# Changes to a nanobody against a Clostridium tyrobutyricum thioredoxin-like protein

The target was the thioredoxin-like fold domain-containing protein of Clostridium tyrobutyricum.

Target sequence: MSDNMKPVHMFVTSWCPYCKQALSWMKELRTEDPKYTDVDIKIIDEERQPEIAKKYDYYYVPTYFVGDTKIHEGVPTKEIVKKVFDDSLK

Starting nanobody, numbered sequentially: QVQLVESGGGLVQAGGSLRLSCAASGSISSTNFTGWYRQAPGKQRDFLAVIFSDGSLLYADSVKGRFTISRDNAKNTAYLQMNSLKVEDTAVYYCAAFDMRRPPKPYWGQGTQVTVSS

Structure prediction before any mutation:
Amino acid sequence: MSDNMKPVHMFVTSWCPYCKQALSWMKELRTEDPKYTDVDIKIIDEERQPEIAKKYDYYYVPTYFVGDTKIHEGVPTKEIVKKVFDDSLK
Amino acid sequence: QVQLVESGGGLVQAGGSLRLSCAASGSISSTNFTGWYRQAPGKQRDFLAVIFSDGSLLYADSVKGRFTISRDNAKNTAYLQMNSLKVEDTAVYYCAAFDMRRPPKPYWGQGTQVTVSS
Repeated sequence: MSDNMKPVHMFVTSWCPYCKQALSWMKELRTEDPKYTDVDIKIIDEERQPEIAKKYDYYYVPTYFVGDTKIHEGVPTKEIVKKVFDDSLK
Repeated sequence: QVQLVESGGGLVQAGGSLRLSCAASGSISSTNFTGWYRQAPGKQRDFLAVIFSDGSLLYADSVKGRFTISRDNAKNTAYLQMNSLKVEDTAVYYCAAFDMRRPPKPYWGQGTQVTVSS
């Protein structure tokens, strides 16, 4: 049941190509394994929503939090994005 | 600190080509990425293409197959070859670079206007 899923926050900027790459991998992973479509990832653009972003302890984008835990900050890999999905479903 | 200057813009007929250049004041190969963006009037700045420090590439779907990004480290310059231009490609084109040893915002050029006429 989706009641067990941890909330996921992803912090981005509109200019960041690493953020674009991470978003592309999220789409790929959802296509490859449909269970990942159940994971709601809240995407926060730090320049558009700075008041939300300042509540989280990070410096580089993209950054992923699953619940209160920072899973990744900075240059992403597809494996890291998969870990974010998997950690949310645990 | 990196300073960037774009050049190569201008007026071109639809179907034509332009090559944009982005001359950098610092070593372009030492940045995490160098990329091209564009902004049409009243729109947000859109990502087009990037070359990462390891040489890997990423293109926006709207330009894939028509635009090619490249880099000449000896000339400290990045390029955007734009082929099969469409009226929709009319915008100010910006290059950007990012160096993680600096504040977490990219360095932007001043922009170069590209106008595609039918």

All structures and binding outcomes here were computed, not measured.

## F52S and R102S

The starting nanobody served as the template. Its F52 (CDR2) rested on target P17 and Y18, and R102 (CDR3) grazed target Y60. F52S with R102S weakened the predicted interaction. The mutant could not be placed reliably, but losing the aromatic ring plausibly mattered more than losing the marginal arginine contact.

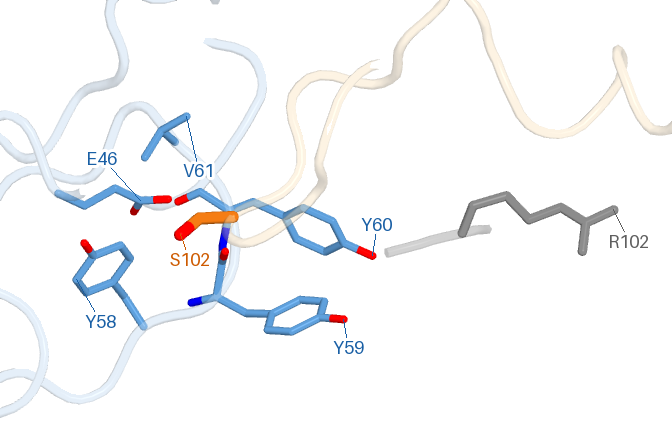
R102S on the template's pose, with the old side chain gray, the new one orange, and target residues including Y59 and Y60 blue. Here and below, any dashes link polar atoms that lie close in one sampled model; a bond that most other predictions lack is treated as absent in the text.

## V50E and F52I

In CDR2, V50 and F52 both met target P17. Introduced together, V50E and F52I were a large setback for predicted binding. No dependable pose emerged, though burying a charge against proline was probably costly.

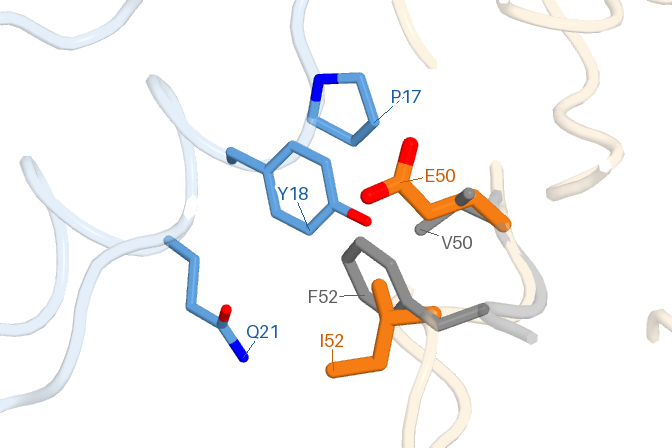
V50E and F52I on the template's pose, near target P17, Y18 and Q21.

## N32L and L58F

N32 (CDR1) made a backbone hydrogen bond to target Y18, and L58 (CDR2) touched target Q21. Predicted binding of the N32L/L58F mutant was about level with the template. F58 spread across target K20, Q21 and S24, while L32 made no steady contact and binder F33 left target W15. Gains and losses may have cancelled.

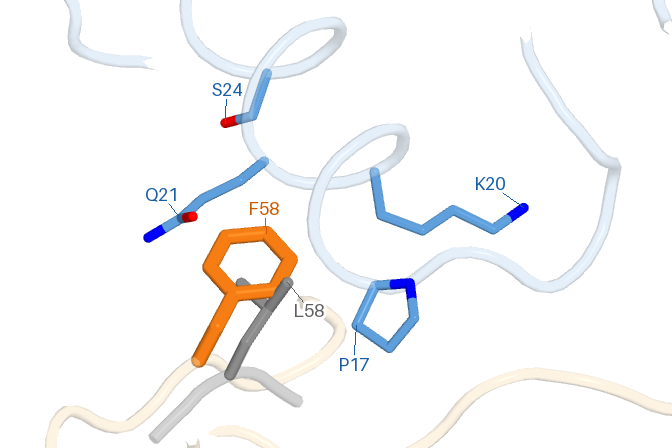
L58F beside target K20, Q21 and S24.

## F52M and K105H

Binder F52 covered target P17 and Y18, whereas K105 (CDR3) only brushed target W15. For predicted binding, F52M with K105H was detrimental. The geometry was uncertain, but flexible methionine may have been a poor substitute for a flat ring.

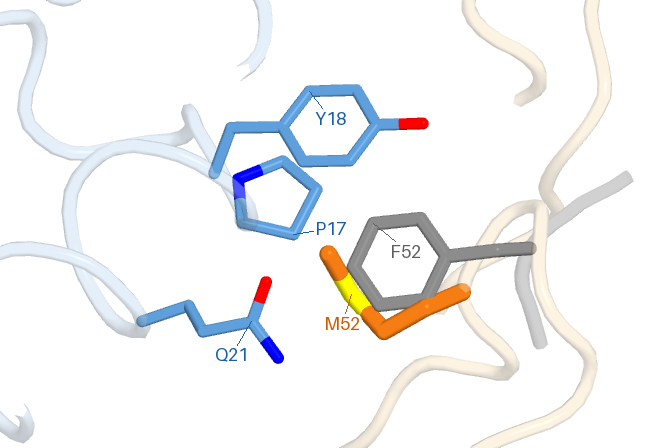
F52M beside target P17, Y18 and Q21.

## F33W, M100N, P104V and P106K

F33 (CDR1) touched target W15 and P17. In CDR3, M100 met target Y60 and V75, P104 met target Y59 and Y60, and P106 met target W15. The four changes greatly weakened the predicted interaction. With no reliable structure, none could be singled out.

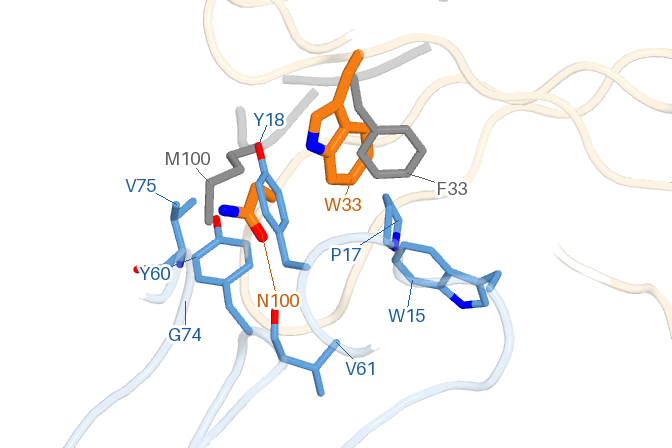
F33W and M100N on the template's pose, near target W15, P17, Y60 and V75.

## N32D, M100V, R102Y and P103S

Binder N32 and M100 made backbone hydrogen bonds to target Y18 and Y60, respectively, while binder R102 and P103 skimmed target Y60 and Y59. In this binder, the four changes were roughly neutral for predicted binding. Both hydrogen bonds disappeared, suggesting that neither was essential. V100 still touched target Y60, but Y102 and S103 had no lasting contacts.

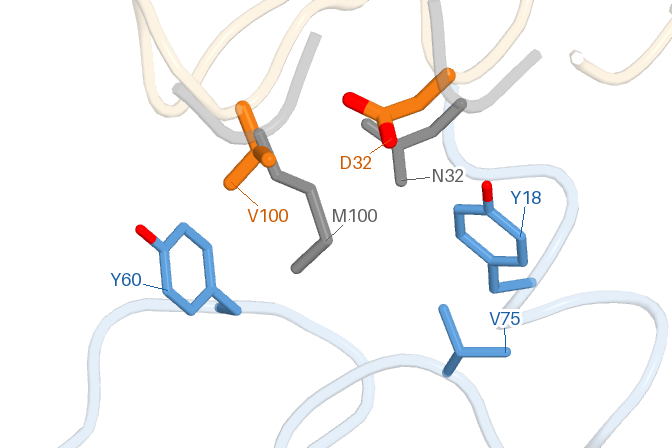
N32D and M100V with target Y18, Y60 and V75.

## F33G, F52M, L58M and M100L

Binder F33 and F52 both contacted target P17, while binder L58 and M100 reached target Q21 and Y60. The quadruple mutant showed a loss in predicted binding relative to the template. Its placement was unresolved, although removing two rings from around P17 offered a likely explanation.

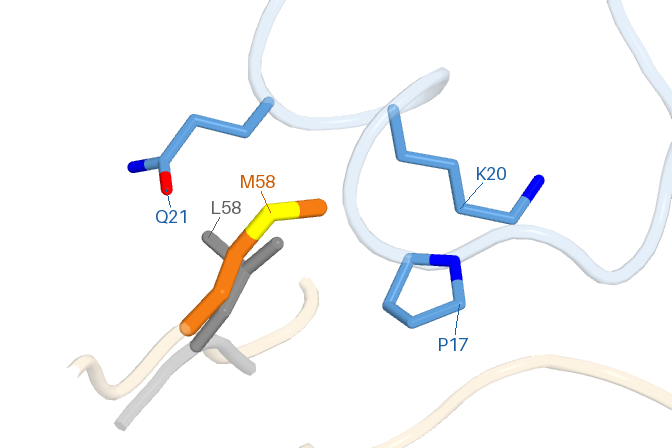
L58M beside target P17, K20 and Q21.

## F98I and P106F

F98 and P106, both in CDR3, lay against target W15. As far as modelled binding went, F98I with P106F was strongly detrimental. No trustworthy pose resulted, and either change could have spoiled the fit around the tryptophan.

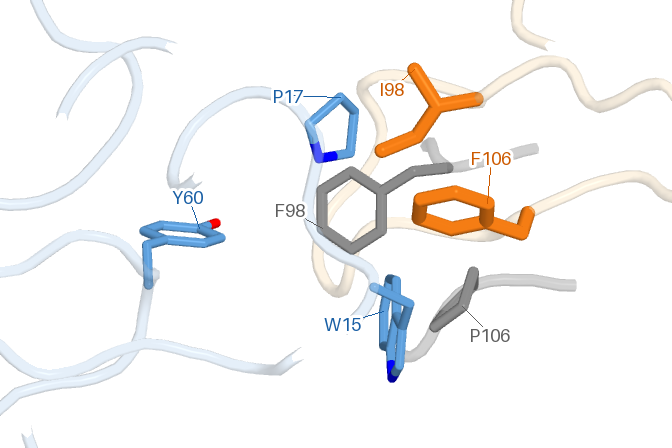
F98I and P106F with target W15, P17 and Y60.

## L58D and P106V

Binder L58 touched target Q21, and binder P106 touched target W15. L58D with P106V sharply weakened the computed interaction and left the pose uncertain. Lost nonpolar contact at 58 or lost proline rigidity at 106 could have been responsible.

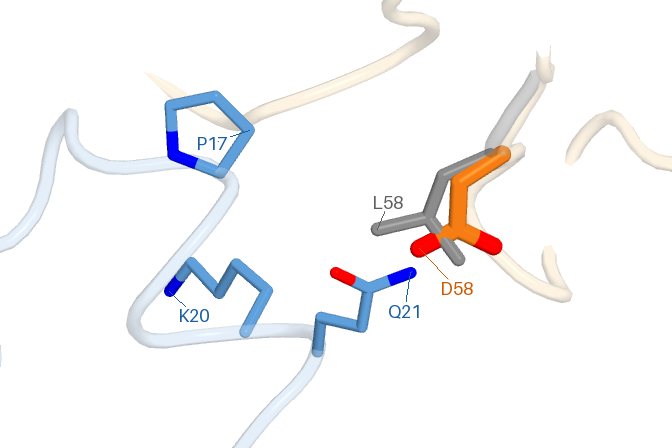
L58D on the template's pose, near target P17, K20 and Q21.

## M100V and P106F

Binder M100 met target Y60 and V75, and binder P106 met target W15. Introducing M100V and P106F was a major setback for predicted binding, and no contacts could be assigned. Because M100V had been tolerated in another combination, suspicion fell on the bulky replacement for proline.

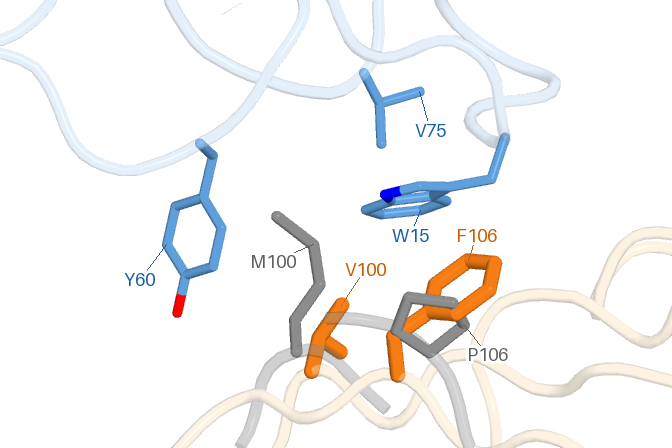
M100V and P106F on the template's pose, near target W15, Y60 and V75.

## N32F and F52W

Binder N32 and F52 both contacted target Y18. The N32F/F52W mutant reached approximate parity with the template in predicted binding. W52 retained target P17 and Y18, suggesting that another aromatic ring could serve, while F32 disengaged. Binder M100 lost target Y60, but binder Q44 gained a hydrogen bond to target R48, and binder D61 a salt bridge to target K27.

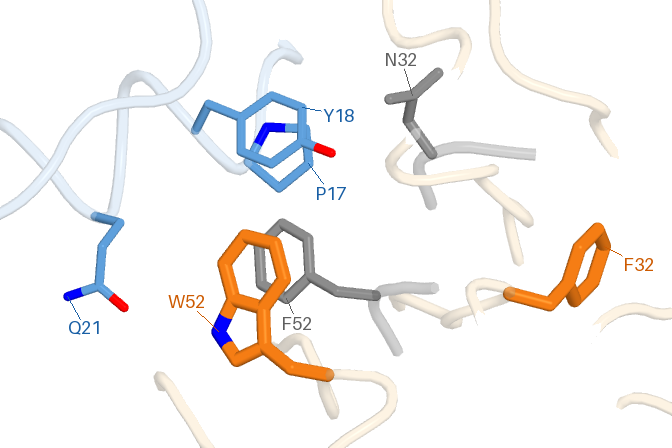
N32F and F52W with target P17, Y18 and Q21.

## F33M and F52L

Between them, binder F33 and F52 covered target W15, P17 and Y18. For predicted binding, F33M with F52L was unfavorable. No settled pose was found, but hydrophobicity alone seemed unable to replace the two rings.

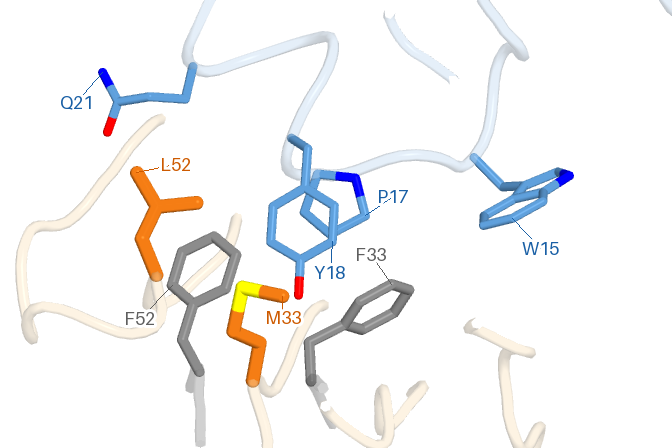
F33M and F52L with target W15, P17 and Y18.

## N32V, V50F, L58S and P104V

Binder N32, V50 and L58 touched target Y18, P17 and Q21, respectively, and binder P104 touched target Y59 and Y60. These changes severely weakened the predicted interaction. Phenylalanine may have crowded P17, though four changes and an unresolved pose left the cause open.

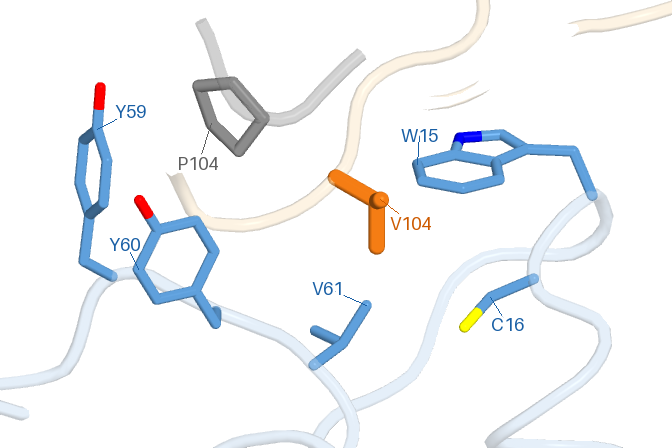
P104V on the template's pose, near target W15, Y59 and Y60.

## T34V, L58F, M100F and P104R

T34 (CDR1) had no stable target contact. Binder L58 met target Q21, and binder M100 and P104 shared target Y60. Introduced together, the four changes improved predicted binding, and this mutant became the template.

R104 formed a salt bridge with target E46, lay against target Y59 and hydrogen-bonded to its backbone. F58 covered target K20, Q21 and S24, F100 moved to target Y18, and V34 remained unengaged. Arginine's long chain and charged tip plausibly suited a site offering both a ring and an acid, but its contribution was not isolated.

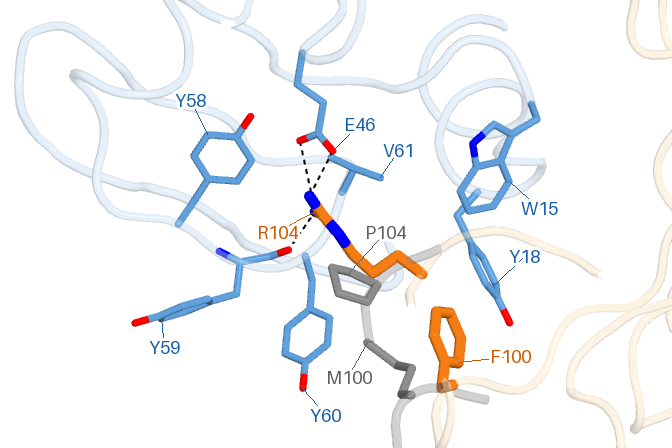
M100F and P104R with target Y18, E46, Y59 and Y60.

## F98M and F100N

In the new template, F98 touched target W15 and F100 touched target Y18. The F98M/F100N mutant showed a gain in predicted binding and became the template in turn. M98 kept the W15 contact, whereas N100 made no steady one. Methionine may have adapted better to the tryptophan, but the contacts did not explain the gain.

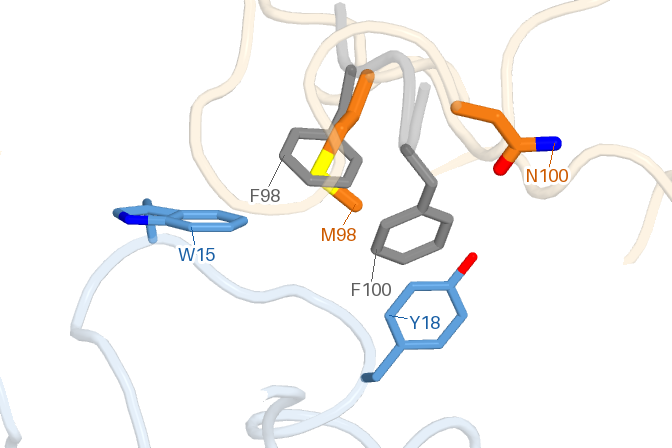
F98M and F100N with target W15 and Y18.

## N32M, V50L, P103V and P106H

Binder V50 and P106 sat against target P17 and W15, while binder N32 and P103 made only glancing contacts. For computed binding, the four changes were highly detrimental. The pose was indeterminate, but the result again suggested tight fits at 50 and 106.

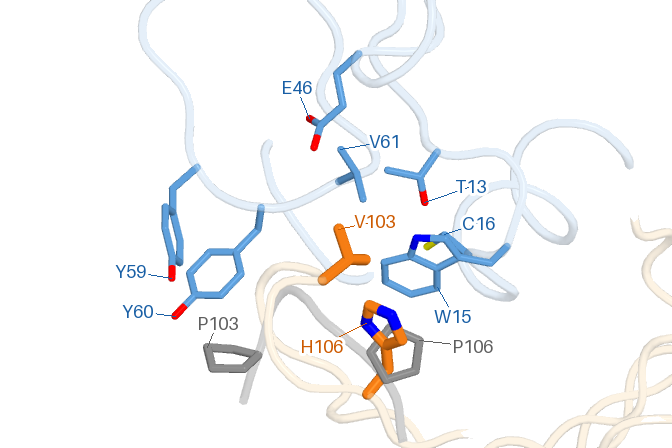
P103V and P106H on the template's pose, near target W15, Y59 and Y60.

## F33I and M98W

Binder F33 spanned target W15, P17 and Y18, and binder M98 touched W15. F33I with M98W greatly weakened the predicted interaction. I33 kept only Y18, while W98 reached W15 and P17. The larger ring apparently failed to compensate for F33, or itself fitted poorly.

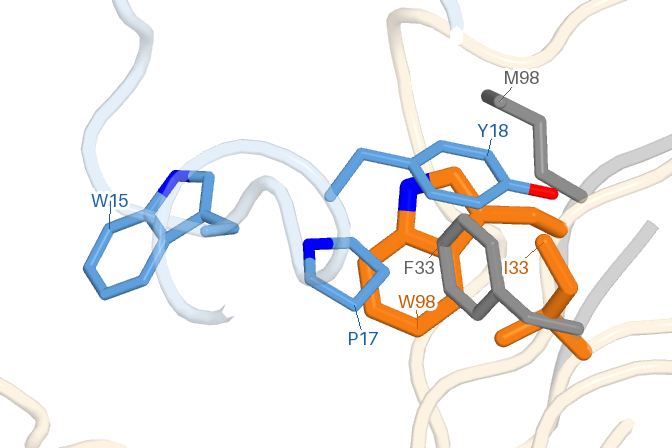
F33I and M98W with target W15, P17 and Y18.

## F52N and F58V

Binder F52 and F58 lined the target helix from P17 to S24. In this template, F52N with F58V was a large setback for predicted binding. No reliable arrangement emerged, but the smaller side chains probably covered less of the helix.

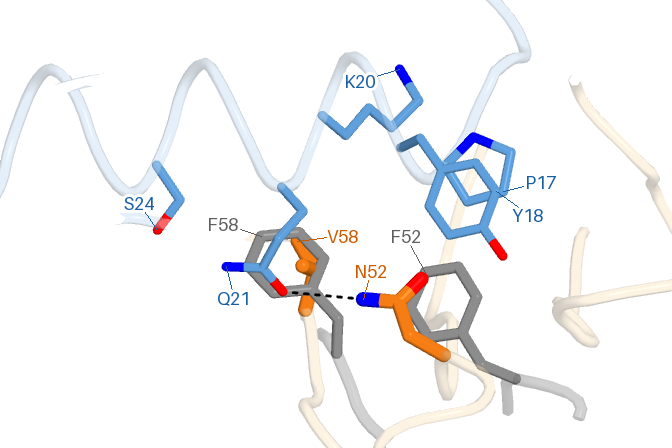
F52N and F58V with target P17, Y18, K20, Q21 and S24.

## N32R, F58L, R104S and P106K

Binder N32 grazed target Y18, F58 lay along the target helix, R104 paired with target E46, and P106 met target W15. The mutant's predicted binding fell far below the template's. It could not be positioned with confidence, though losing the salt bridge, ring and proline could all have contributed.

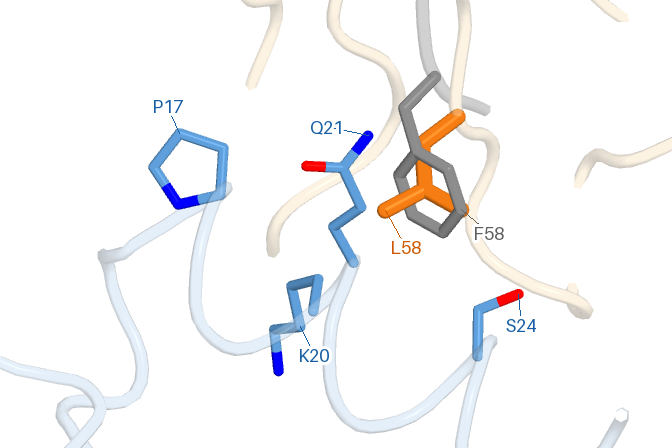
F58L beside target K20, Q21 and S24.

## The final design and what the target favored

The best design carried T34V, L58F, F98M, M100N and P104R. Its predicted binding was far better than the starting nanobody's, and its interface was modelled with moderate confidence.

Final sequence: QVQLVESGGGLVQAGGSLRLSCAASGSISSTNFVGWYRQAPGKQRDFLAVIFSDGSLFYADSVKGRFTISRDNAKNTAYLQMNSLKVEDTAVYYCAAMDNRRPRKPYWGQGTQVTVSS

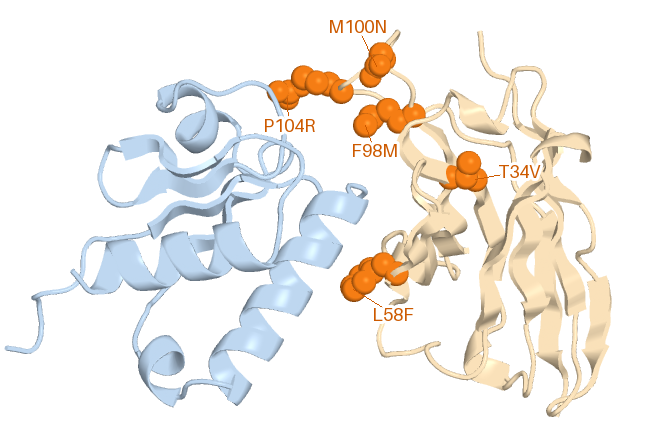
The final complex, with the target pale blue, the binder pale orange and the changed side chains as orange spheres.

The predictions favored a close, largely nonpolar fit around target W15, supplied by binder F33, Y37, M98, P106 and W108, with Y37 also hydrogen-bonding to its backbone. Along the target helix, they favored a small valine at binder position 50 and aromatic rings at 33, 52 and probably 58, alongside framework F47. Binder R104 and D61 added salt bridges to target E46 and K27. The framework contacts were never varied, while binder positions 32 and 100 accepted quite different side chains.

Because changes always came in groups, these preferences remained inferences. Still, every mutant that replaced binder V50 or P106 fared far worse, and every one that replaced F33 or made position 52 nonaromatic lost ground, so the predictions favored avoiding those changes.